# Fitting an antibody to an acidic helical surface

A protein surface that mixes carboxylates with nonpolar side chains poses a chemical problem. A binder must cover the nonpolar groups without stripping water from charges it cannot pair. The target here, a bacterial putative addiction module antidote protein, presents such a surface along its helices and adjoining loops, and the binder is an antibody Fv. All structures and binding changes below are computed by a model, not measured.

Target sequence: MSIKTKPFDVAEHLETDDDIWEFLAEVLETGTTSDFLHALNTAARAKGMTEVARQAGVTRASLYKSLSADGNPRFETIHKIVEALGGHLSVVGQ

Starting Fv: VH: QVQLQQSGPRLVRPSQTLSLTCAISGDSDESLVIFWSWIRQSPSRGLEWLGRTFVRKIRRDDYAVSVKSRITVNPDTSRNQFTLQLNSVTPEDTALYYCARQEREPLGPGHYFDYWGQGTLVTVSS VL: QSALTQPASVSGSPGQSITISCTGTSSDVRIFRFVSWYQQHPDKAPKVLLYEVSKRPSGVSSRFSGSKSGNTASLTISGLQAEDQADYHCSSSYLRRPVVFGGGTKLTVL

Backbone model:
């Protein structure tokens, strides 16, 4: 009897808000801007794309497009998405 | 293909500092997120991760709680190597020491060790 | 004491499938979320078989598969072969958290 398998989806393993924030912070620190956009997609899927879109004040279609591999969202859009996820952007010196 | 080659002393006296070097050769110029780690293995404790260093724009190090007060992992990118320094060793630090490349997919939260050095058995005794 | 518990040994005959378990024992469940598996032959460094529960790096046989249910991850080796006789280690690795290894499982091929 074959065992049914499915692709591993990181979003399914980000179970708490702390998991989401830990993930986003790690990707932002170690990856590219494109990596961070994809990580925001993963975080939004973990929390719920419809709810994130509603809180960010964008359509669900716009959210998908902005966070797609080809997306190039304005910083204002990124700021709204981070706040919809319950976060806050800040700048720290080195 | 990456190769990791270890060097360093095999006998260290108690209270001294254990220092090991890992030389990196063979290029893999991937867009992977790469960390350089030290892991040790003993019959009583099995495999034990000690720490890692990450250097891209800024340096970042993570250390195991059990050794955090005594350990430093130093990158030397100009010589394509990294080192382990473990201070104030005791016989409990006797183990087979490995360096390893630790990688993470850019969008994955999990790390794994894809290349390992040959291992250096370090004995701590008087 | 390891936060990940493995059986000390398992055995099987050539051609059979065997499963090695790795169970989280820590109250901090984040430690156990993303598991990797390593094969280690005597006097050799470990070699990665799986990461992020079930992903196989290039060059690893599809006979090795992984799954997770609750706090238990499983490595399954199908079509058991003599060269599969080795020690097997699970590891939990999550972002900046410390890496944890299980105690290891010795697989004997009869």
């Amino acid at each position: 009897m074959s065992i049914k398998t499915k692709p591993f989806d990181v979003a399914e393993h980000l179970e708490t808000d702390d998991d989401i924030w830990e993930f986003l912070a790690e990707v932002l620190e170690t990856g590219t801007t494109s990596d961070f956009l994809h990580a925001l997609n993963t975080a939004a899927r973990a929390k719920g794309m419809t709810e994130v879109a509603r809180q960010a004040g964008v359509t669900r279609a716009s959210l998908y497009k902005s966070l797609s591999a080809d997306g190039n969202p304005r910083f204002e859009t990124i700021h709204k998405i981070v706040e919809a996820l319950g976060g806050h952007l800040s700048v720290v010196g080195q | 293909q990456v190769q990791l080659q270890q060097s360093g002393p095999r006998l260290v006296r108690p209270s001294q500092t254990l220092s090991l070097t890992c030389a990196i050769s063979g290029d893999s110029d991937e867009s992977l997120v790469i960390f350089w780690s030290w892991i040790r293995q003993s019959p009583s404790r099995g495999l034990e991760w000690l720490g890692r260093t990450f250097v891209r724009k800024i340096r970042r190090d993570d250390y195991a709680v059990s050794v955090k007060s005594r350990i430093t992992v130093n990158p030397d990118t100009s010589r394509n190597q990294f080192t382990l320094q473990l201070n104030s060793v005791t016989p409990e630090d006797t183990a087979l020491y490995y360096c390893a490349r630790q990688e993470r997919e850019p969008l994955g939260p999990g790390h794994y060790f894809d290349y390992w050095g040959q291992g250096t058995l370090v004995t701590v005794s008087s | 004491q390891s936060a990940l518990t493995q059986p000390a040994s398992v055995s099987g005959s050539p051609g059979q499938s065997i499963t090695i378990s790795c169970t989280g024992t820590s109250s901090d469940v984040r430690i156990f979320r993303f598991v990797s598996w390593y094969q280690q032959h005597p006097d050799k460094a470990p070699k990665v078989l799986l990461y992020e529960v079930s992903k196989r790096p290039s060059g690893v046989s599809s006979r090795f598969s992984g799954s997770k249910s609750g706090n238990t991850a499983s490595l399954t080796i199908s079509g058991l072969q003599a060269e599969d006789q080795a020690d097997y280690h699970c590891s939990s690795s999550y972002l900046r958290r410390p890496v944890v290894f299980g105690g290891g499982t010795k697989l004997t091929v009869l």

Antibody residues carry the prefix H: for the heavy chain or L: for the light chain, and target residues have no prefix. Numbering is sequential along each chain and follows no antibody convention. Each variant is made from the running best, initially the starting Fv, and compared with it.

## Phe8 and the acidic helix

The first variant, L:K55Q in CDR-L2, ranks about level with the starting Fv and is not kept. L:Lys55 rests against Phe8, in a target loop, whereas the glutamine finds no lasting partner. Elsewhere, L:Arg33 gains a hydrogen bond to the His13 backbone. The lysine's contact appears dispensable.

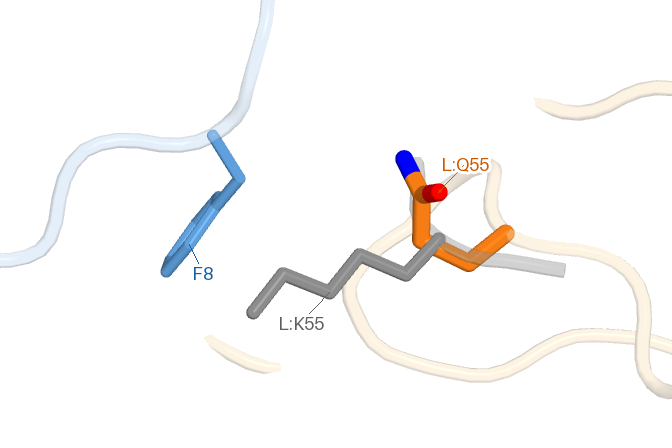
L:K55Q beside target Phe8, with the old side chain gray, the new one orange and target residues blue, as in all close-ups. In every panel, a dashed line is a polar contact in that particular model; a bond that most other predictions lack is treated as absent in the text.

Combining H:R60Q, H:R104H and L:Y94K gives a variant predicted to bind far more weakly. In the running best, H:Arg60 forms salt bridges with Glu26 and Glu29, H:Arg104 pairs with Glu26 and hydrogen-bonds to Thr30, and L:Tyr94 lies against Glu22. All three mutations thus alter partners of the acidic helix. The variant cannot be placed reliably on the target, and the loss cannot be assigned to any one mutation.

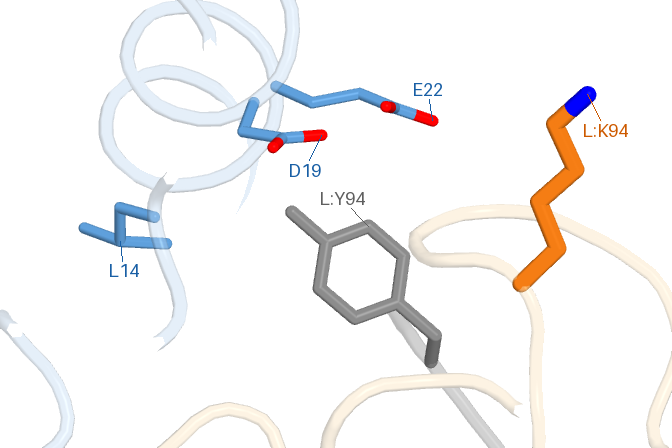
L:Y94K, laid onto the earlier design's pose, with target Leu14, Asp19 and Glu22.

A variant carrying H:F54V, L:Y94N and L:L95I ranks far lower. The original side chains meet Thr30, Glu22 and, in the case of L:Leu95, the group of Glu22, Phe23 and Glu26. Removing two aromatic rings while moving a branch point may spoil the fit along the helix, but no dependable model of the complex emerges to confirm this.

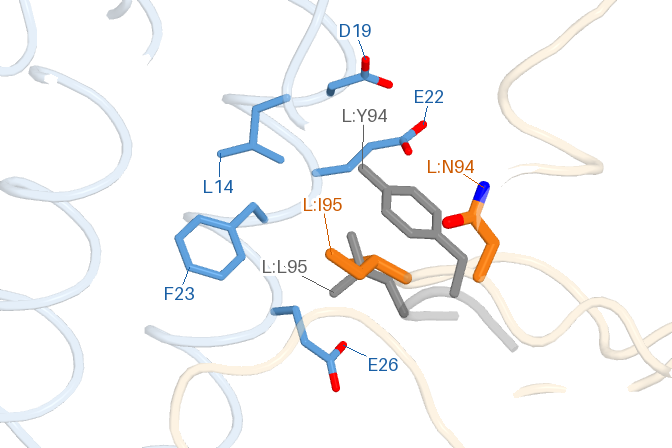
L:L95I and L:Y94N with target Leu14, Asp19, Glu22, Phe23 and Glu26.

H:G108S, in CDR-H3, leaves predicted affinity essentially unchanged. The glycine has no persistent contact, and serine only grazes Val10 and Phe23. H:Lys57 gains hydrogen bonds to the backbone of Leu28 and Gly31, while L:Val53 leaves Phe8. These exchanges bring no net advantage, so glycine stays.

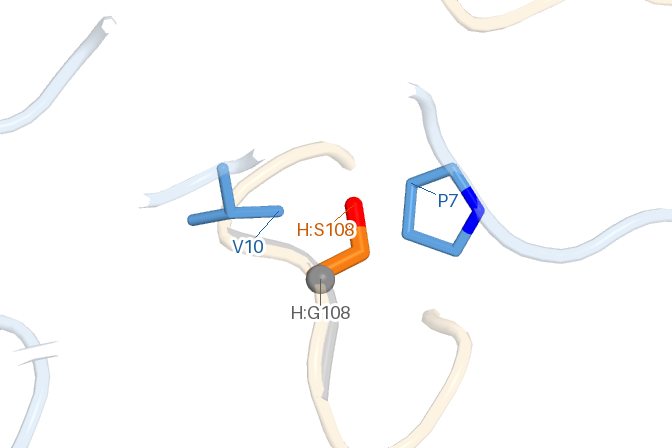
H:G108S with target Pro7 and Val10.

Together, H:F54S, H:G108I and L:E52F perform about as well in silico as the running best. The isoleucine reaches Phe8, but H:Ser54 lacks the old contact with Thr30, and light-chain positions 52, 53 and 55 all lose Phe8 as the antibody shifts. Gains and losses may cancel, and none of these mutations is retained.

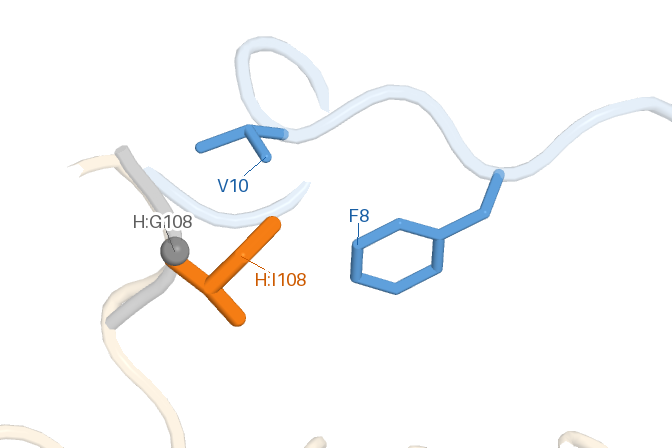
H:G108I with target Phe8 and Val10.

## Around Glu26, Glu29 and Thr30

On its own, H:R60Q in CDR-H2 ranks alongside the running best, which remains the starting Fv. Hydrogen bonds from glutamine replace the arginine's salt bridges to Glu26 and Glu29. A neutral donor apparently suffices here, so this mutation alone does not account for the earlier result with H:R104H and L:Y94K.

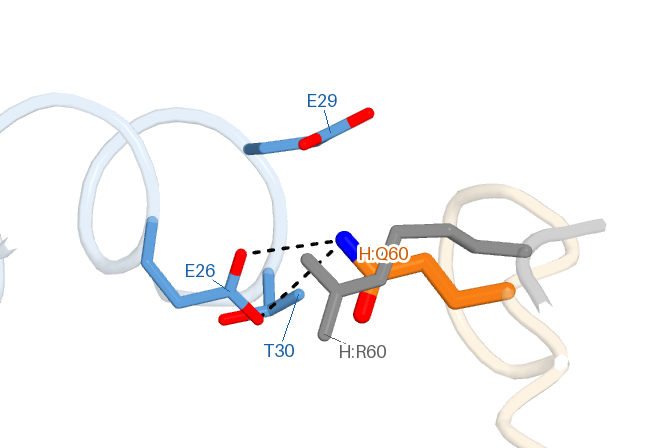
H:R60Q with target Glu26, Glu29 and Thr30.

The CDR-H3 mutation H:R104L is expected to reduce affinity sharply. Arginine lies along Glu26, pairs with its charge and hydrogen-bonds to Thr30. A leucine side chain can supply neither polar interaction, which suggests that this site needs a polar partner. The variant has no reliable predicted placement, so its own contacts are unknown.

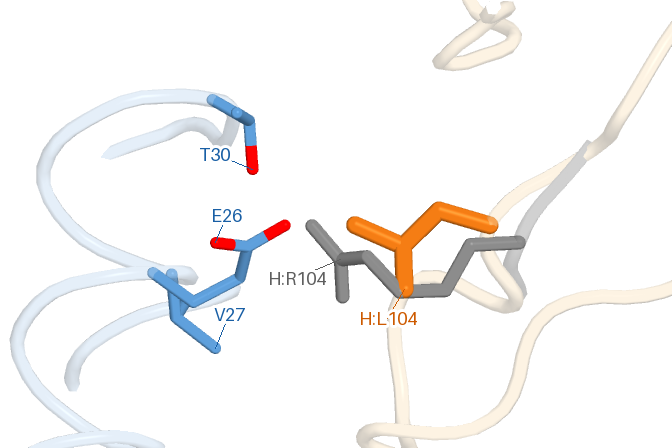
H:R104L with target Glu26, Val27 and Thr30.

With H:R56Q, the antibody is predicted to bind far more tightly, and this variant becomes the running best. The arginine's hydrogen bond to the Thr30 backbone disappears, and glutamine makes no lasting contact. Its neighbor H:Lys57, however, now lies against Thr30 and bonds to the backbone of Leu28 and Gly31.

Carbonyl groups exposed at the end of a helix are natural partners for lysine, and removing the arginine may help it settle there. Yet the same bonds appear with H:G108S without benefit, so they do not fully explain the gain.

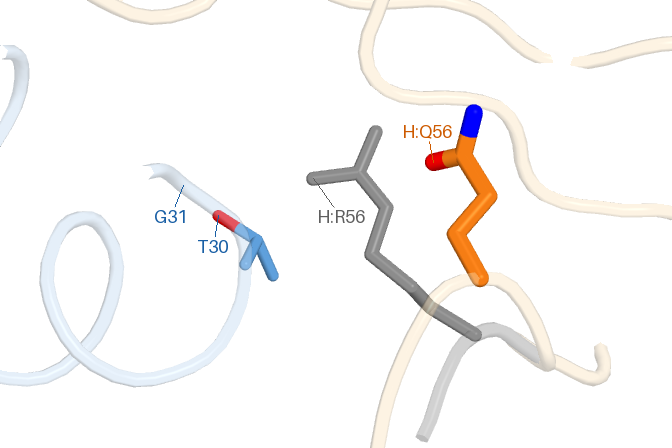
H:R56Q with target Thr30 and Gly31.

On this new background, H:F54Y underperforms in silico. Either ring rests on Thr30, but with tyrosine H:Lys57 loses its bond to Leu28 and H:Ile58 trades Gln94 for Glu29. The added hydroxyl may disturb the surrounding CDR-H2 loop even though the ring's own contact survives.

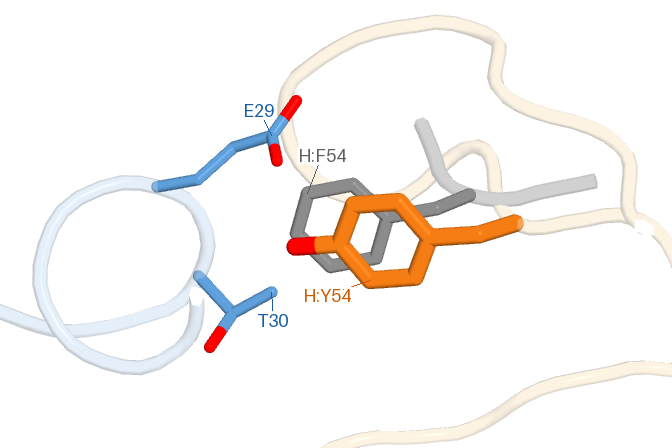
H:F54Y with target Glu29 and Thr30.

L:R96I, in CDR-L3, is far inferior by the score. A salt bridge to Glu29 gives way to packing and a backbone hydrogen bond with Glu26, while H:Arg60 loses its salt bridge to Glu26. The cost could come from the missing charge or from crowding a carboxylate with a branched hydrocarbon, and this variant cannot separate the two.

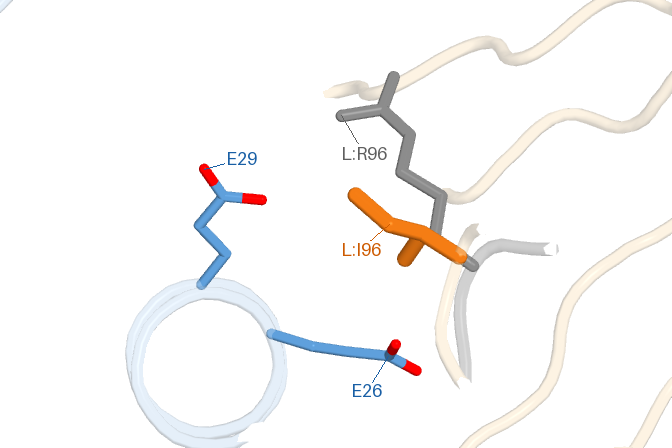
L:R96I with target Glu26 and Glu29.

## The nonpolar patch and the helix end

L:Y94W is expected to enhance affinity and joins H:R56Q in the running best. Before the mutation, the tyrosine only brushes Leu14, Asp19 and Glu22. Tryptophan settles against His13 and Leu14, and CDR-H3 adds packing against Glu26 and Val27. The larger ring plausibly fills space that tyrosine leaves open.

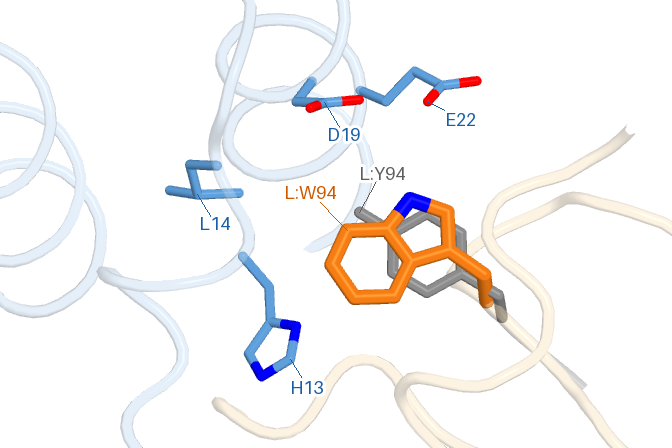
L:Y94W with target His13, Leu14, Asp19 and Glu22.

The H:K57N variant is predicted to bind more weakly. Lysine extends across Glu29 and Thr30 and bonds to the backbone of Leu28 and Gly31, whereas asparagine scarcely reaches Glu29. An amide can also donate hydrogen bonds, so lysine's length, its charge or both probably matter at the helix end.

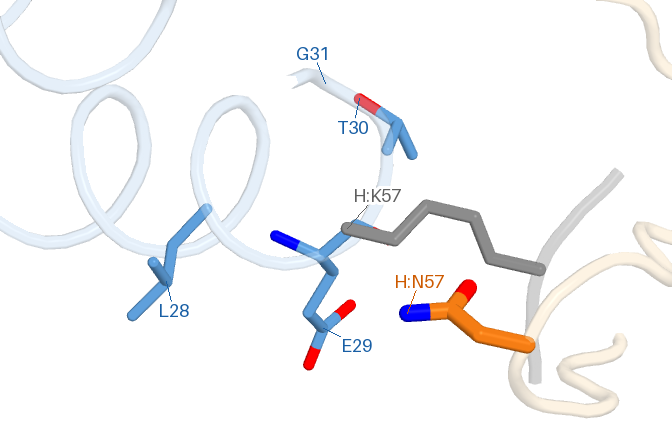
H:K57N with target Leu28, Glu29, Thr30 and Gly31.

H:G108N makes no appreciable difference to the ranking and is not carried forward. Asparagine adds a glancing contact with Phe8 where glycine has none, and L:Trp94 exchanges Leu14 for Phe8. Like serine, this small polar side chain seems to engage too little surface to matter.

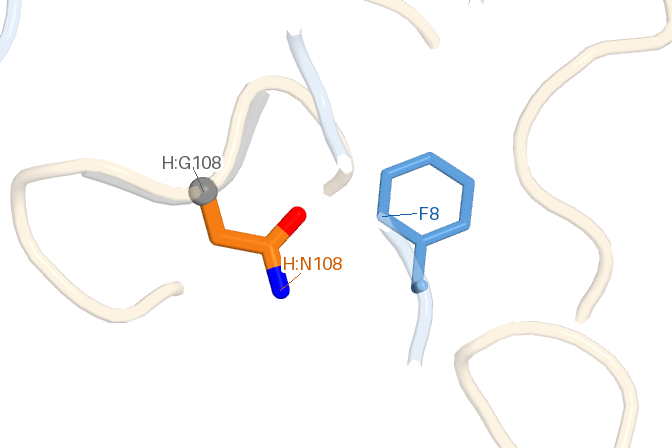
H:G108N with target Phe8.

The combination of H:V33I, H:Q102E and H:P109I outperforms the running best in silico, and all three mutations are kept. H:Ile33 meets Thr30 as valine does, and position 102 has no stable contact before or after. At position 109, proline contacts only Val10, while isoleucine nestles among Phe8, Val10, His13 and Phe23.

Fuller coverage of this largely nonpolar patch is a reasonable explanation. However, H:Lys57 also gains a bond to the Glu29 backbone, and no variant isolates any of the three mutations, so the credit belongs to the set.

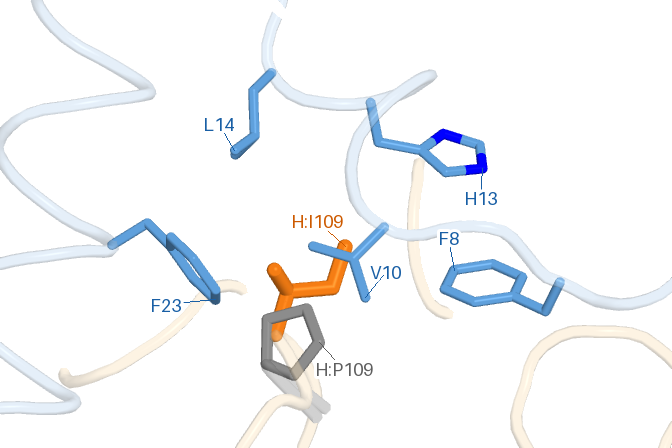
H:P109I with target Phe8, Val10, His13, Leu14 and Phe23.

Introducing H:I33L, H:F54A and L:W94K is expected to reduce affinity greatly. Leucine keeps Thr30 and adds Glu26, but alanine loses the phenylalanine's contact with Thr30. Lysine replaces the tryptophan's packing with salt bridges to Glu15 and Asp19 and a bond to the His13 backbone. The antibody shifts, and H:Lys57 loses much of its hold on the helix end. Whichever mutations are responsible, new salt bridges do not guarantee a better design.

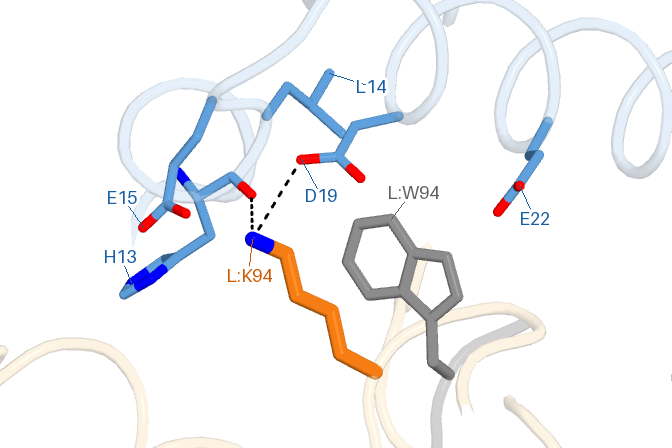
L:W94K with target His13, Leu14, Glu15, Asp19 and Glu22.

The single CDR-H1 mutation H:I33N ranks far lower. Isoleucine sits against Thr30, whereas asparagine, similar in size but polar, makes no steady contact. More distant packing against Ala39, His13 and Asp19 is also lost. Valine, isoleucine and leucine all reach Thr30 from here, suggesting that an aliphatic side chain helps seat the antibody.

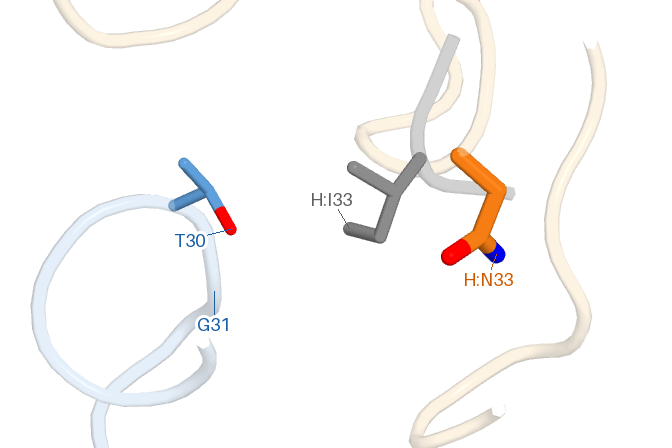
H:I33N with target Thr30 and Gly31.

## Carboxylates facing the light chain

A variant with H:F35Y, H:I58L and L:R96G is comparable to the running best by the score and does not replace it. Position 35 still skims Glu26 and Thr30, and position 58 still meets Gln94. Glycine gives up the salt bridge to Glu29, and H:Arg104 loses its own to Glu26.

Unless the accompanying mutations compensate, the large penalty for L:R96I may therefore owe more to introducing isoleucine than to removing charge. Likewise, H:Arg104 probably contributes more than its salt bridge.

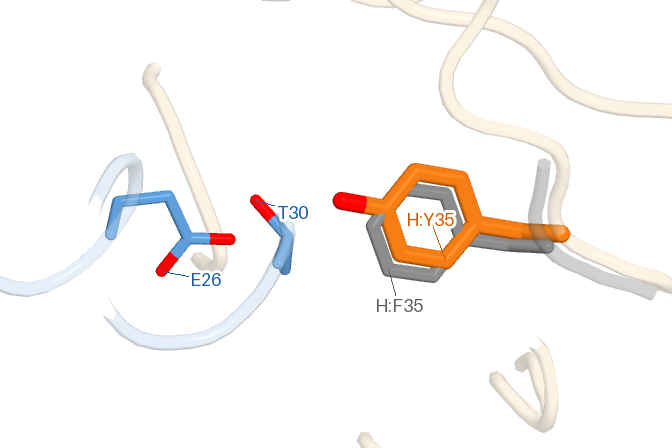
H:F35Y with target Glu26 and Thr30.

L:R33Y, in CDR-L1, is predicted to bind about as tightly as the running best and is not adopted. Arginine forms salt bridges with Glu15 and Asp19 and bonds to the His13 backbone. Tyrosine gives these up but still lies against His13 and hydrogen-bonds to Glu15, which appears to be an adequate substitute.

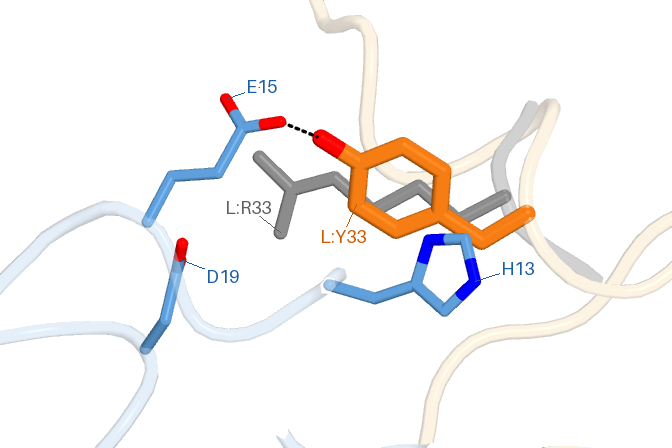
L:R33Y with target His13, Glu15 and Asp19.

## The interface as a whole

The best design overall carries H:V33I, H:R56Q, H:Q102E, H:P109I and L:Y94W. It ranks far higher than the starting Fv, and its interface is predicted with confidence.

Final Fv: VH: QVQLQQSGPRLVRPSQTLSLTCAISGDSDESLIIFWSWIRQSPSRGLEWLGRTFVQKIRRDDYAVSVKSRITVNPDTSRNQFTLQLNSVTPEDTALYYCAREEREPLGIGHYFDYWGQGTLVTVSS VL: QSALTQPASVSGSPGQSITISCTGTSSDVRIFRFVSWYQQHPDKAPKVLLYEVSKRPSGVSSRFSGSKSGNTASLTISGLQAEDQADYHCSSSWLRRPVVFGGGTKLTVL

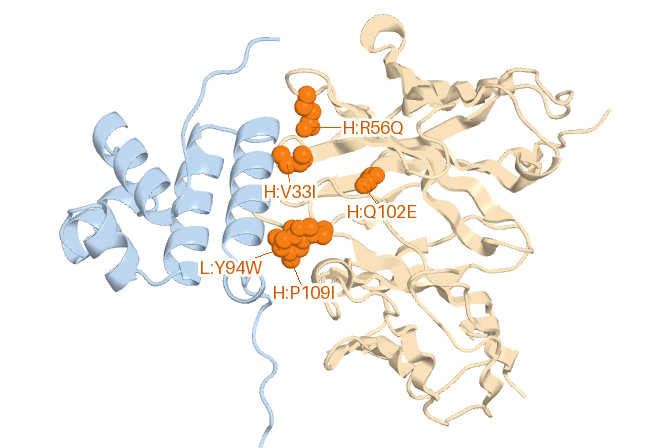
The whole final complex, with the target pale blue, the binder pale orange and side chains that differ from the start as orange spheres.

At the helix end around Thr30, the predictions favor an aliphatic side chain at H:33, phenylalanine over tyrosine at H:54, and a long, positive donor at H:57 that reaches the target backbone. Beside that lysine, they strongly prefer glutamine to arginine at H:56. Toward the nonpolar patch, they favor a broad tryptophan ring at L:94 against Leu14. Isoleucine at H:109 covers Phe8, Val10, His13 and Phe23, although its benefit is predicted only together with H:V33I and H:Q102E.

Along the acidic helix, the predictions favor keeping arginine at H:104, where it meets both Glu26 and Thr30. Charge is not needed opposite every carboxylate, since neutral donors serve about equally at H:60 and L:33. The substitutions to avoid, by these predictions, are branched hydrocarbons facing Glu26 at H:104 or L:96, and short polar side chains in place of H:Ile33 or H:Lys57.